# Nanobody mutations at the surface of a copper-translocating P-type ATPase

The target is a copper-translocating P-type ATPase from Rikenellaceae.

Target sequence: MSKVVYNVKGMMCGHCVMHVQKALETLPGVKANVTLEPAQAEIEFSDKIYDRQELQAVISDKAGNYVLED

Starting nanobody (VHH), numbered sequentially along the chain: QVQLVESGGGLAKPGGSLRLSCVATGTLGEILGMGWYRQAPGKDRELVAEILSNGQINYADSVKGRFTISRDDAKNAVYLQMSDLKSEDTAVYYCNILIDEGEDDDFELTTYWGQGTRVTVSS

Predicted structure:
Amino acid sequence: MSKVVYNVKGMMCGHCVMHVQKALETLPGVKANVTLEPAQAEIEFSDKIYDRQELQAVISDKAGNYVLED
Amino acid sequence: QVQLVESGGGLAKPGGSLRLSCVATGTLGEILGMGWYRQAPGKDRELVAEILSNGQINYADSVKGRFTISRDDAKNAVYLQMSDLKSEDTAVYYCNILIDEGEDDDFELTTYWGQGTRVTVSS
């Protein structure tokens, strides 16, 4: 079981938070705990480990203009 | 197919209290969040308070320590207890609900708004 935390730019309210969380969780084996304060996504992988570019792609495709940062 | 009914607004004096209520009815999917926004004349609508399905509660800085959000899952209701009211709290307050109406392995987030309840704080 692997876990990573990214900062997330662009979230303004809890609707944004839930959008990002639902988008990330469309990936198989991904659980996410997205928070507004701090603006972060804590991502846990139970199977495949996705890199930042793969996670960013799903966010951009399914949620909006939110940016993952190291 | 989702309806939000707000109540509890009205006239208050500075330092007073009001309790807003909002009940969601209709075909409800997975509720991801419930909250209150407000809009004063000539200003943009702003978040006041929200409670998310993951347990997070967010307040605007201007209301922290004075307002409390809560929910009743059995009634699909959200409440805003407003205390120590100030003239800058004067606005139309809107109930808001975020629902996942998605099918299959995807999601579809839909936001529903109430019609608004007016709160006026004046001496």
């Amino acid at each position: 079981m692997s876990k990573v935390v990214y900062n997330v730019k662009g979230m303004m309210c809890g609707h944004c938070v839930m959008h990002v969380q639902k988008a990330l969780e469309t990936l198989p084996g991904v659980k996410a705990n997205v928070t507004l304060e701090p603006a972060q996504a804590e991502i846990e992988f139970s199977d495949k480990i996705y890199d930042r570019q793969e996670l960013q792609a799903v966010i951009s495709d399914k949620a909006g203009n939110y940016v993952l940062e190291d | 197919q989702v309806q939000l009914v707000e109540s509890g607004g009205g006239l208050a004096k500075p330092g007073g209290s009001l309790r807003l209520s909002c009940v969601a009815t209709g075909t409800l999917g997975e509720i991801l969040g419930m909250g209150w926004y407000r809009q004063a004349p000539g200003k943009d609508r702003e978040l006041v308070a929200e409670i998310l399905s993951n347990g997070q509660i967010n307040y605007a800085d201007s209301v922290k320590g004075r307002f409390t959000i809560s929910r009743d899952d059995a009634k699909n209701a959200v409440y805003l207890q407003m205390s120590d009211l100030k003239s800058e709290d004067t606005a139309v307050y809107y109930c808001n609900i975020l629902i996942d109406e998605g099918e299959d392995d995807d999601f579809e987030l839909t936001t529903y708004w109430g019609q608004g309840t007016r709160v006026t704080v004046s001496s």

All structures and binding effects described here are computed, and none has been measured.

## CDR1 and CDR2 near target Gly14, and CDR3 along the helix

The first variant introduces G29K and G33L into CDR1, where neither glycine makes a lasting contact with the target. The predicted effect is positive, and both mutations are carried forward. Binder Leu33 now rests against target Gly14 and His15, while Lys29 has no stable partner. The added nonpolar contact is the likelier cause, although the mutations are not tested separately.

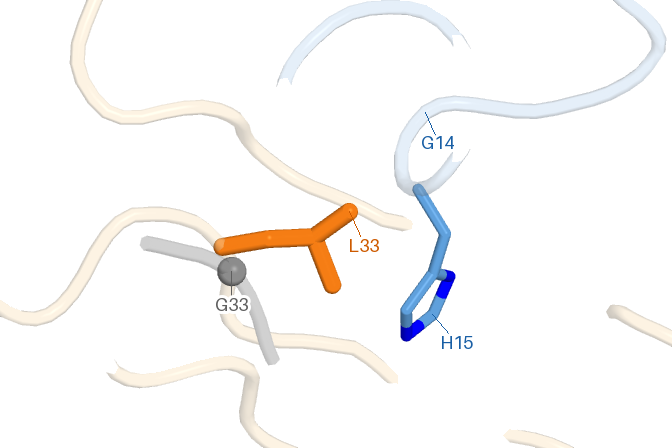
G33L beside target Gly14 and His15, with the old side chain in gray, the new one in orange and target residues in blue. The close-ups each come from a single predicted structure, whose polar contacts are dashed; the discussion ignores those that don't recur across predictions.

E50Q and F107Y alter binder Glu50, which hydrogen-bonds to the target Gly14 backbone, and Phe107, which lies against target His19, Lys22, Ala23, Thr26 and Lys62. Relative to the best design so far, the predicted effect is negative. Gln50 keeps the hydrogen bond. Tyr107 bonds to the target Lys62 backbone but leaves His19, and binder Leu109 reaches target Lys22. Accommodating the hydroxyl may cost more than its bond returns.

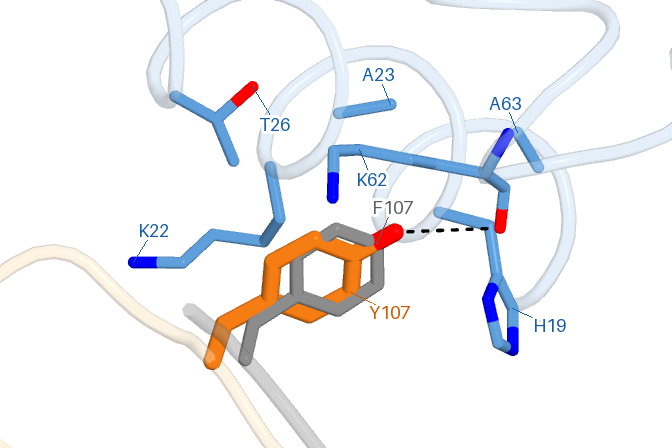
F107Y with target His19, Lys22, Ala23, Thr26, Lys62 and Ala63.

F107Y is next paired with E101L, at a CDR3 glutamate with no persistent target contact. This pair also has a negative predicted effect. Binder Leu101 finds no partner, and the changes at Tyr107 and Leu109 recur. The repetition points to the tyrosine without isolating it.

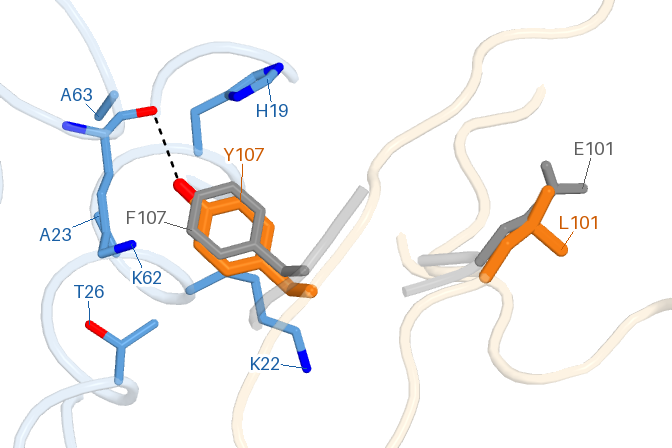
F107Y and E101L with target His19, Lys22, Ala23, Thr26 and Lys62.

D100E lengthens binder Asp100, which lies against target Lys22 in a salt bridge, while L109Y replaces a leucine touching target His19. The predicted effect is strongly negative. Glu100 keeps only the salt bridge, and Tyr109 contacts both target residues. Binder Asn54 gains a hydrogen bond to target Gln21, but binder Asp106 loses its salt bridge to target Lys62. The larger side chains may shift how CDR3 sits on the helix.

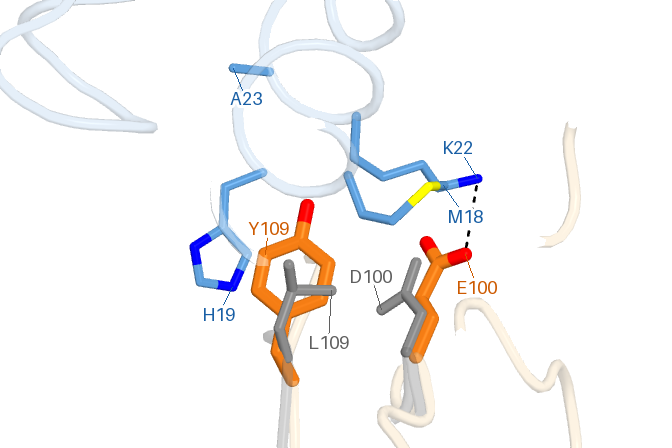
L109Y and D100E with target Met18, His19, Lys22 and Ala23.

L33K and E50A change the binder leucine beside target Gly14 and His15 and the glutamate bonded to the Gly14 backbone. Here the predicted effect is strongly negative, and the nanobody cannot be placed reliably on the target. No new contacts can be assigned, but putting a charge into a nonpolar contact while removing a hydrogen bond is plausibly costly.

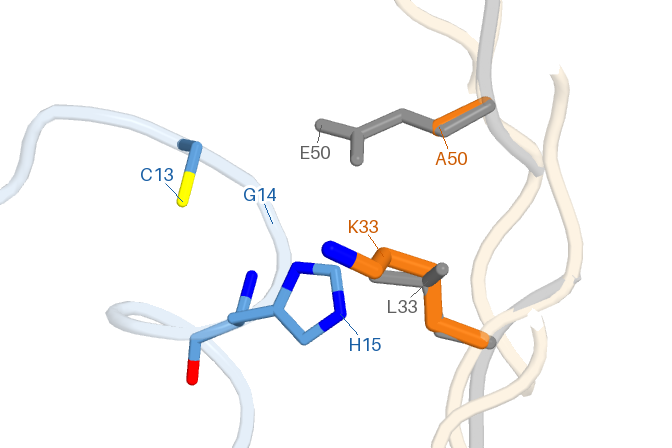
L33K and E50A, laid onto the earlier design's pose, with target Cys13, Gly14 and His15.

In CDR1, E30R reverses the charge of a glutamate paired with target Lys22, and L32F enlarges a leucine touching target Met18 and Lys22. The result is a strongly negative predicted effect, again without a trustworthy binding geometry. Repulsion from the lysine or crowding by the ring could contribute, though neither can be confirmed.

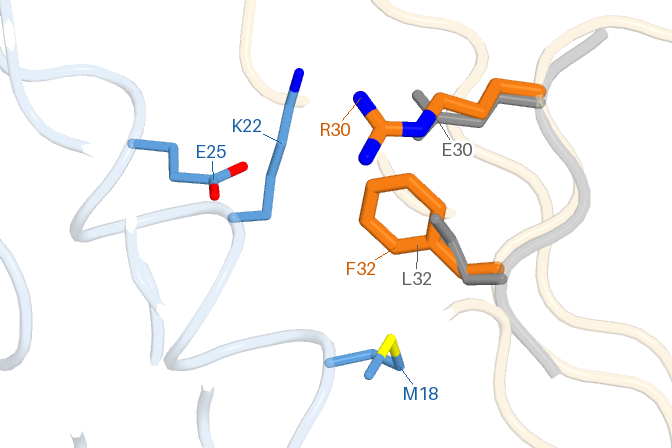
L32F and E30R with target Met18, Lys22 and Glu25.

## CDR3 around target His15 and Lys22

N96D changes the binder asparagine hydrogen-bonded to target His15, and D105S changes an aspartate that only grazes target Thr26. The predicted effect is about neutral, so the pair is not adopted. Asp96 preserves the bond, probably because it closely matches asparagine in size and shape, and Ser105 remains peripheral.

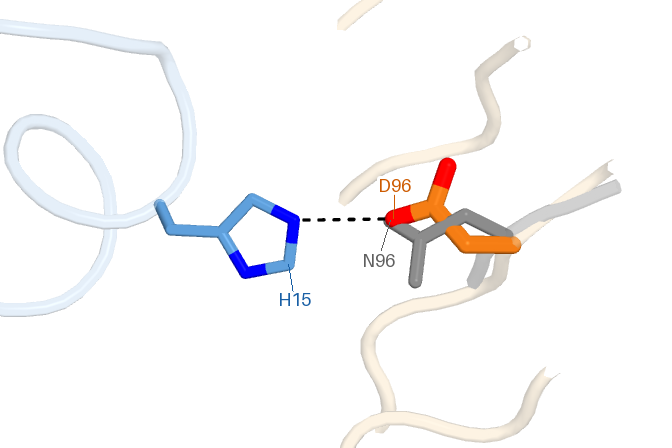
N96D with target His15.

N96K replaces the same asparagine, while L98A shortens a binder leucine that covers target His15 and Met18. Their predicted effect is strongly negative. Lys96 and Ala98 merely brush the histidine, although binder Leu109 now reaches both target residues. That rearrangement apparently cannot replace the lost hydrogen bond and leucine surface.

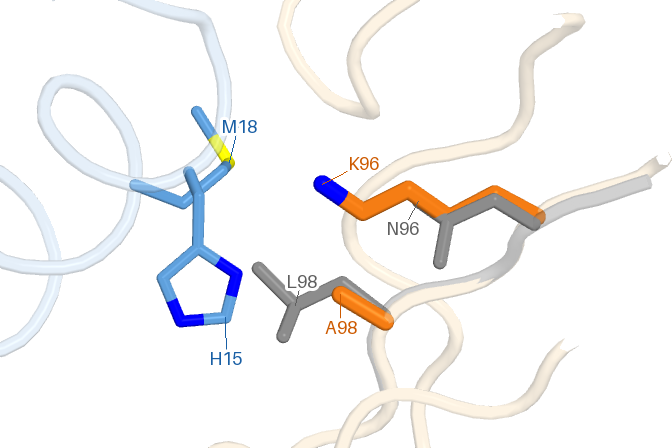
L98A and N96K with target His15 and Met18.

D100P and F107I replace the binder aspartate paired with target Lys22 and the ring lying between the target helix and Lys62. A strongly negative predicted effect follows. Neither new residue holds a target contact, and binder Asp106 loses its salt bridge, while Leu109 extends to target Met18 and Lys22. The loop probably loses its anchoring, and proline may also restrict its backbone.

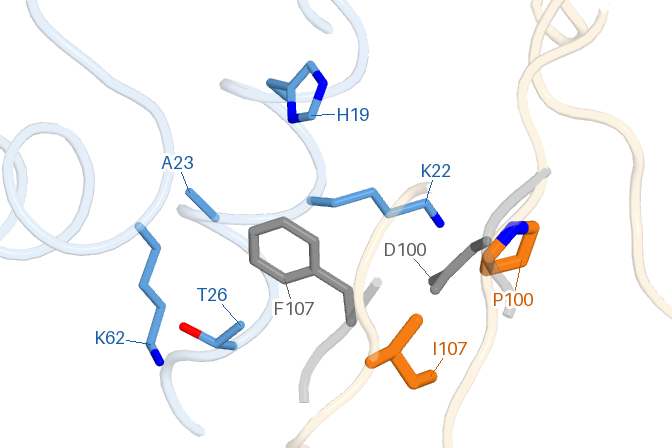
F107I and D100P with target His19, Lys22, Ala23, Thr26 and Lys62.

L98R and D105Y alter the binder leucine over target His15 and Met18 and the aspartate at the edge of target Thr26. The predicted effect is strongly negative, and no dependable model of the complex emerges. Burying arginine's charge at a nonpolar contact is a plausible cause, but the tyrosine cannot be excluded.

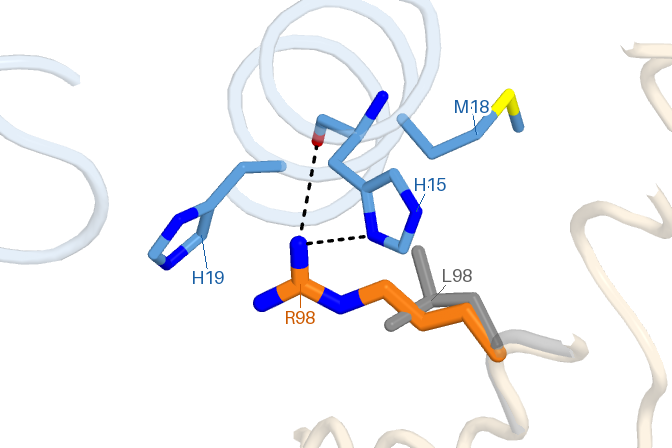
L98R with target His15, Met18 and His19.

## CDR2 and the target strand, with the salt bridges to Lys22

Q56H replaces binder Gln56, which contacts target Thr35 and Leu36 and hydrogen-bonds to the latter's backbone; D100G removes the aspartate paired with target Lys22. Together they have a strongly negative predicted effect. His56 retains only the Thr35 contact, and Gly100 has no stable partner. Binder Asp106 loses its salt bridge, and Phe107 leaves target Ala23 and Lys62, suggesting that both loops loosen.

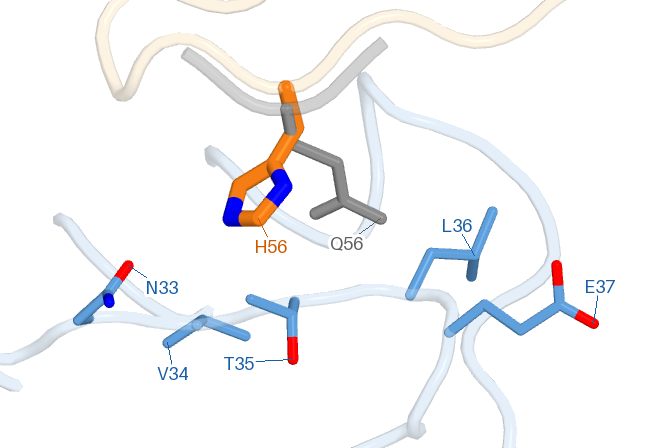
Q56H with target Asn33, Val34, Thr35, Leu36 and Glu37.

E30W and S53F put aromatic rings in place of the binder glutamate paired with target Lys22 and a serine that skims target Met18. The predicted effect is negative. Neither ring settles on the target, and binder Asn54 loses a hydrogen bond to the target Val34 backbone, although Leu109 gains contact with target Lys22. The added bulk seems to offer little in exchange for the lost polar interactions.

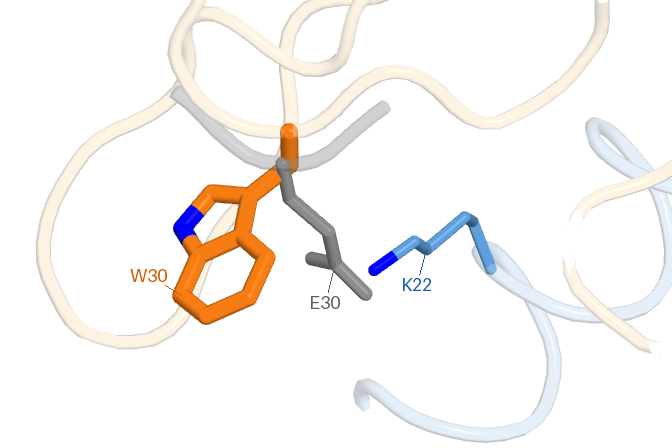
E30W with target Lys22.

L52Y and N58D both lie in CDR2, where Leu52 contacts target Gly14, Val17 and Met18, and Asn58 lightly meets target Gly14 and Leu36. For this pair the predicted effect is positive, and the variant becomes the best design so far. Tyr52 keeps the leucine's partners, and Asp58 settles against target Leu36.

Other contacts shift too. Binder Leu109 gains target Met18, and framework Lys64 forms a salt bridge with target Glu37, although the like-charged binder Asp61 also comes close. Binder Asn54 loses hydrogen bonds to target Asn33 and Val34, and Gln56 draws back from target Thr35. The benefit may reflect the broader ring or this repositioning; neither mutation can be credited alone.

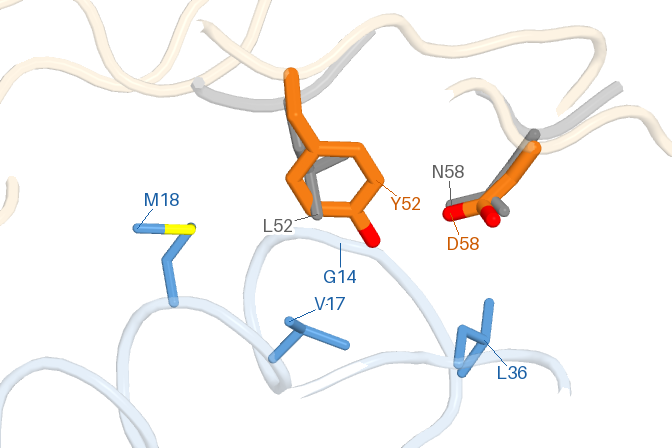
L52Y and N58D with target Gly14, Val17, Met18 and Leu36.

## The CDR3 face and the interface rim

L98Y changes the binder leucine on target His15 and Met18, and F107L changes the ring that now contacts target Lys22, Ala23, Thr26 and Lys62. Against the updated design, the predicted effect is strongly negative. Tyr98 keeps both partners, but Leu107 no longer reaches target Lys62. Binder Asp58 and Lys64 also lose target Leu36 and Glu37, respectively, so redistributing bulk in CDR3 may tilt the whole nanobody.

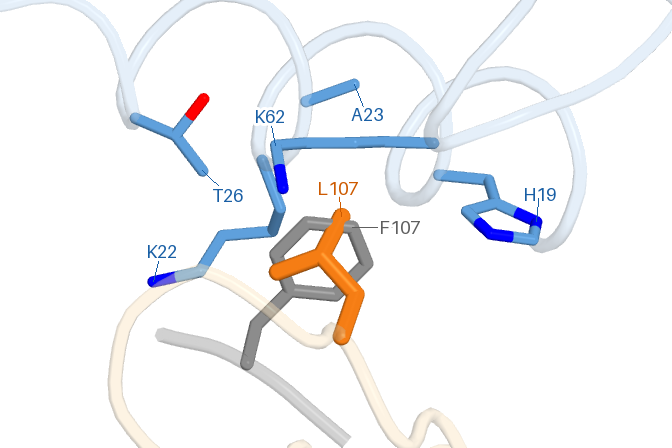
F107L with target His19, Lys22, Ala23, Thr26 and Lys62.

N96E lengthens the binder residue bonded to target His15, while F107Y adds a hydroxyl to the ring beside target Lys62. The predicted effect proves strongly negative. Glu96 both bonds to and leans on the histidine, and Tyr107 again bonds to the Lys62 backbone. However, binder Leu109 loses target Lys22, and binder Asp58 approaches the like-charged target Glu37. The local gains may come at the expense of overall fit.

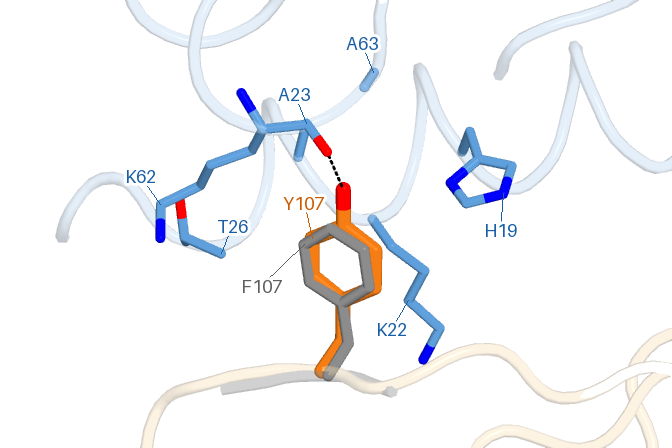
F107Y with target His19, Lys22, Ala23, Thr26, Lys62 and Ala63.

D106S alters a binder aspartate now only marginally in contact with target Lys62, and L109F enlarges the leucine spanning target Met18, His19 and Lys22. This gives a strongly negative predicted effect. Phe109 keeps the same partners, Ser106 holds none, and binder Thr111 loses its hydrogen bond to target His15. The ring may fit poorly, but these modest changes do not fully explain so large an effect.

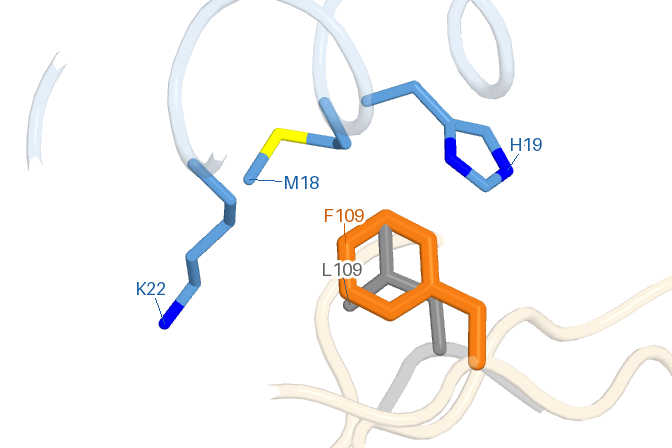
L109F with target Met18, His19 and Lys22.

E30V replaces the binder glutamate paired with target Lys22, and T111I replaces the threonine that touches and hydrogen-bonds to target His15. There is essentially no predicted change, and neither mutation is kept. Both polar interactions disappear, but Ile111 still contacts the histidine, now joined by binder Tyr37. The lost bonds are either dispensable or offset by this packing.

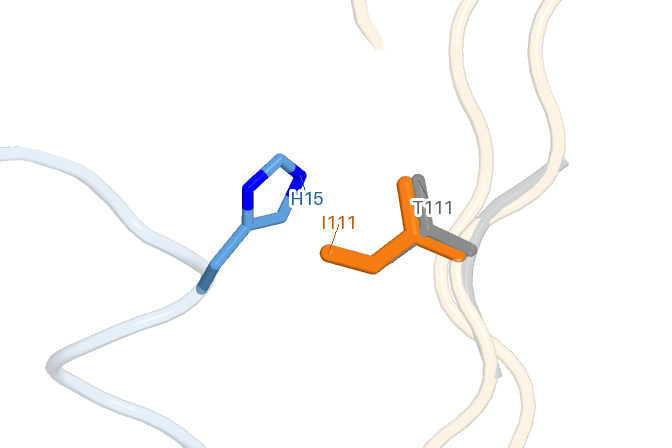
T111I with target His15.

Q56H and D106N affect binder residues with only glancing contacts: Gln56 with target Asn33, Val34 and Thr35, and Asp106 with target Lys62. Their predicted effect is negative. Neither replacement keeps a stable contact, and binder Asp61 moves away from target Glu37. The contacts explain little here, although weaker long-range attraction to the lysine may contribute.

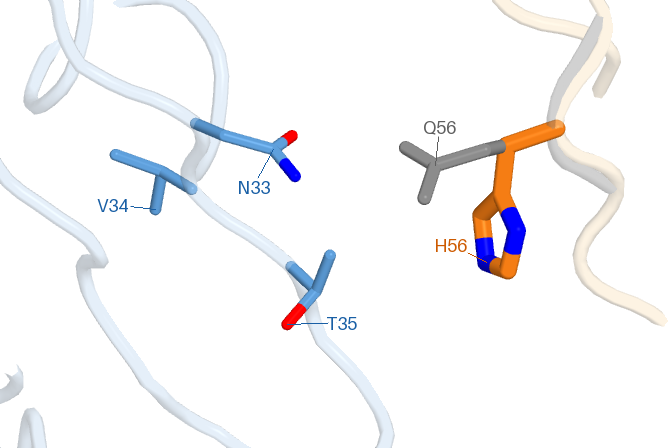
Q56H with target Asn33, Val34 and Thr35.

D100N neutralizes the binder aspartate paired with target Lys22, and F107S removes the ring against target Lys22, Ala23, Thr26 and Lys62. The predicted effect is strongly negative. Both new residues only graze Lys22, and binder Asp61 again withdraws from target Glu37. Losing a salt bridge and a broad nonpolar contact together is the likely reason.

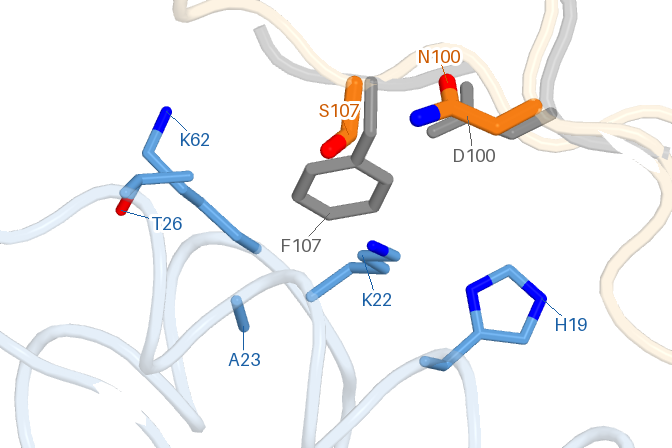
F107S and D100N with target His19, Lys22, Ala23, Thr26 and Lys62.

## The interface as a whole

The best design overall carries G29K, G33L, L52Y and N58D. Their combined predicted effect relative to the start is strongly positive, and the interface is modelled with moderate confidence.

Final sequence: QVQLVESGGGLAKPGGSLRLSCVATGTLKEILLMGWYRQAPGKDRELVAEIYSNGQIDYADSVKGRFTISRDDAKNAVYLQMSDLKSEDTAVYYCNILIDEGEDDDFELTTYWGQGTRVTVSS

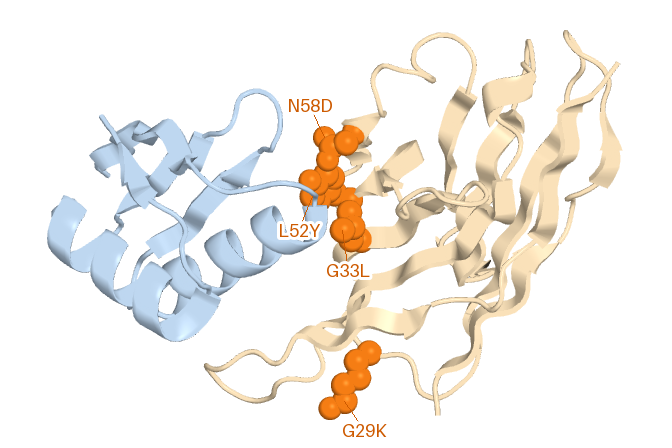
The final complex, with the target in pale blue, the binder in pale orange and side chains that differ from the start as orange spheres.

The predictions favor a closely fitted, largely nonpolar surface over the target helix. Binder Leu33 and Tyr52 cover the end near target Gly14, binder Leu32, Leu98 and Leu109 surround target Met18, and binder Phe107 spans target Lys22, Ala23, Thr26 and Lys62.

Around this core, they favor binder Asp100 against target Lys22, a hydrogen-bonding side chain at binder position 50, and a short asparagine or aspartate at position 96 facing target His15. Binder Asp58 and Lys64 extend the interface to target Leu36 and Glu37. Binder positions 30 and 111 tolerate valine and isoleucine together.

The predictions disfavor positive charge at binder positions 30, 33, 96 and 98, aromatic replacements for Leu32, Leu98 and Leu109, and every tested substitution of Gln56, Asp100, Asp106 or Phe107. Because all mutations come in pairs, these preferences remain inferences, best supported where several variants agree, as at binder positions 98, 100 and 107.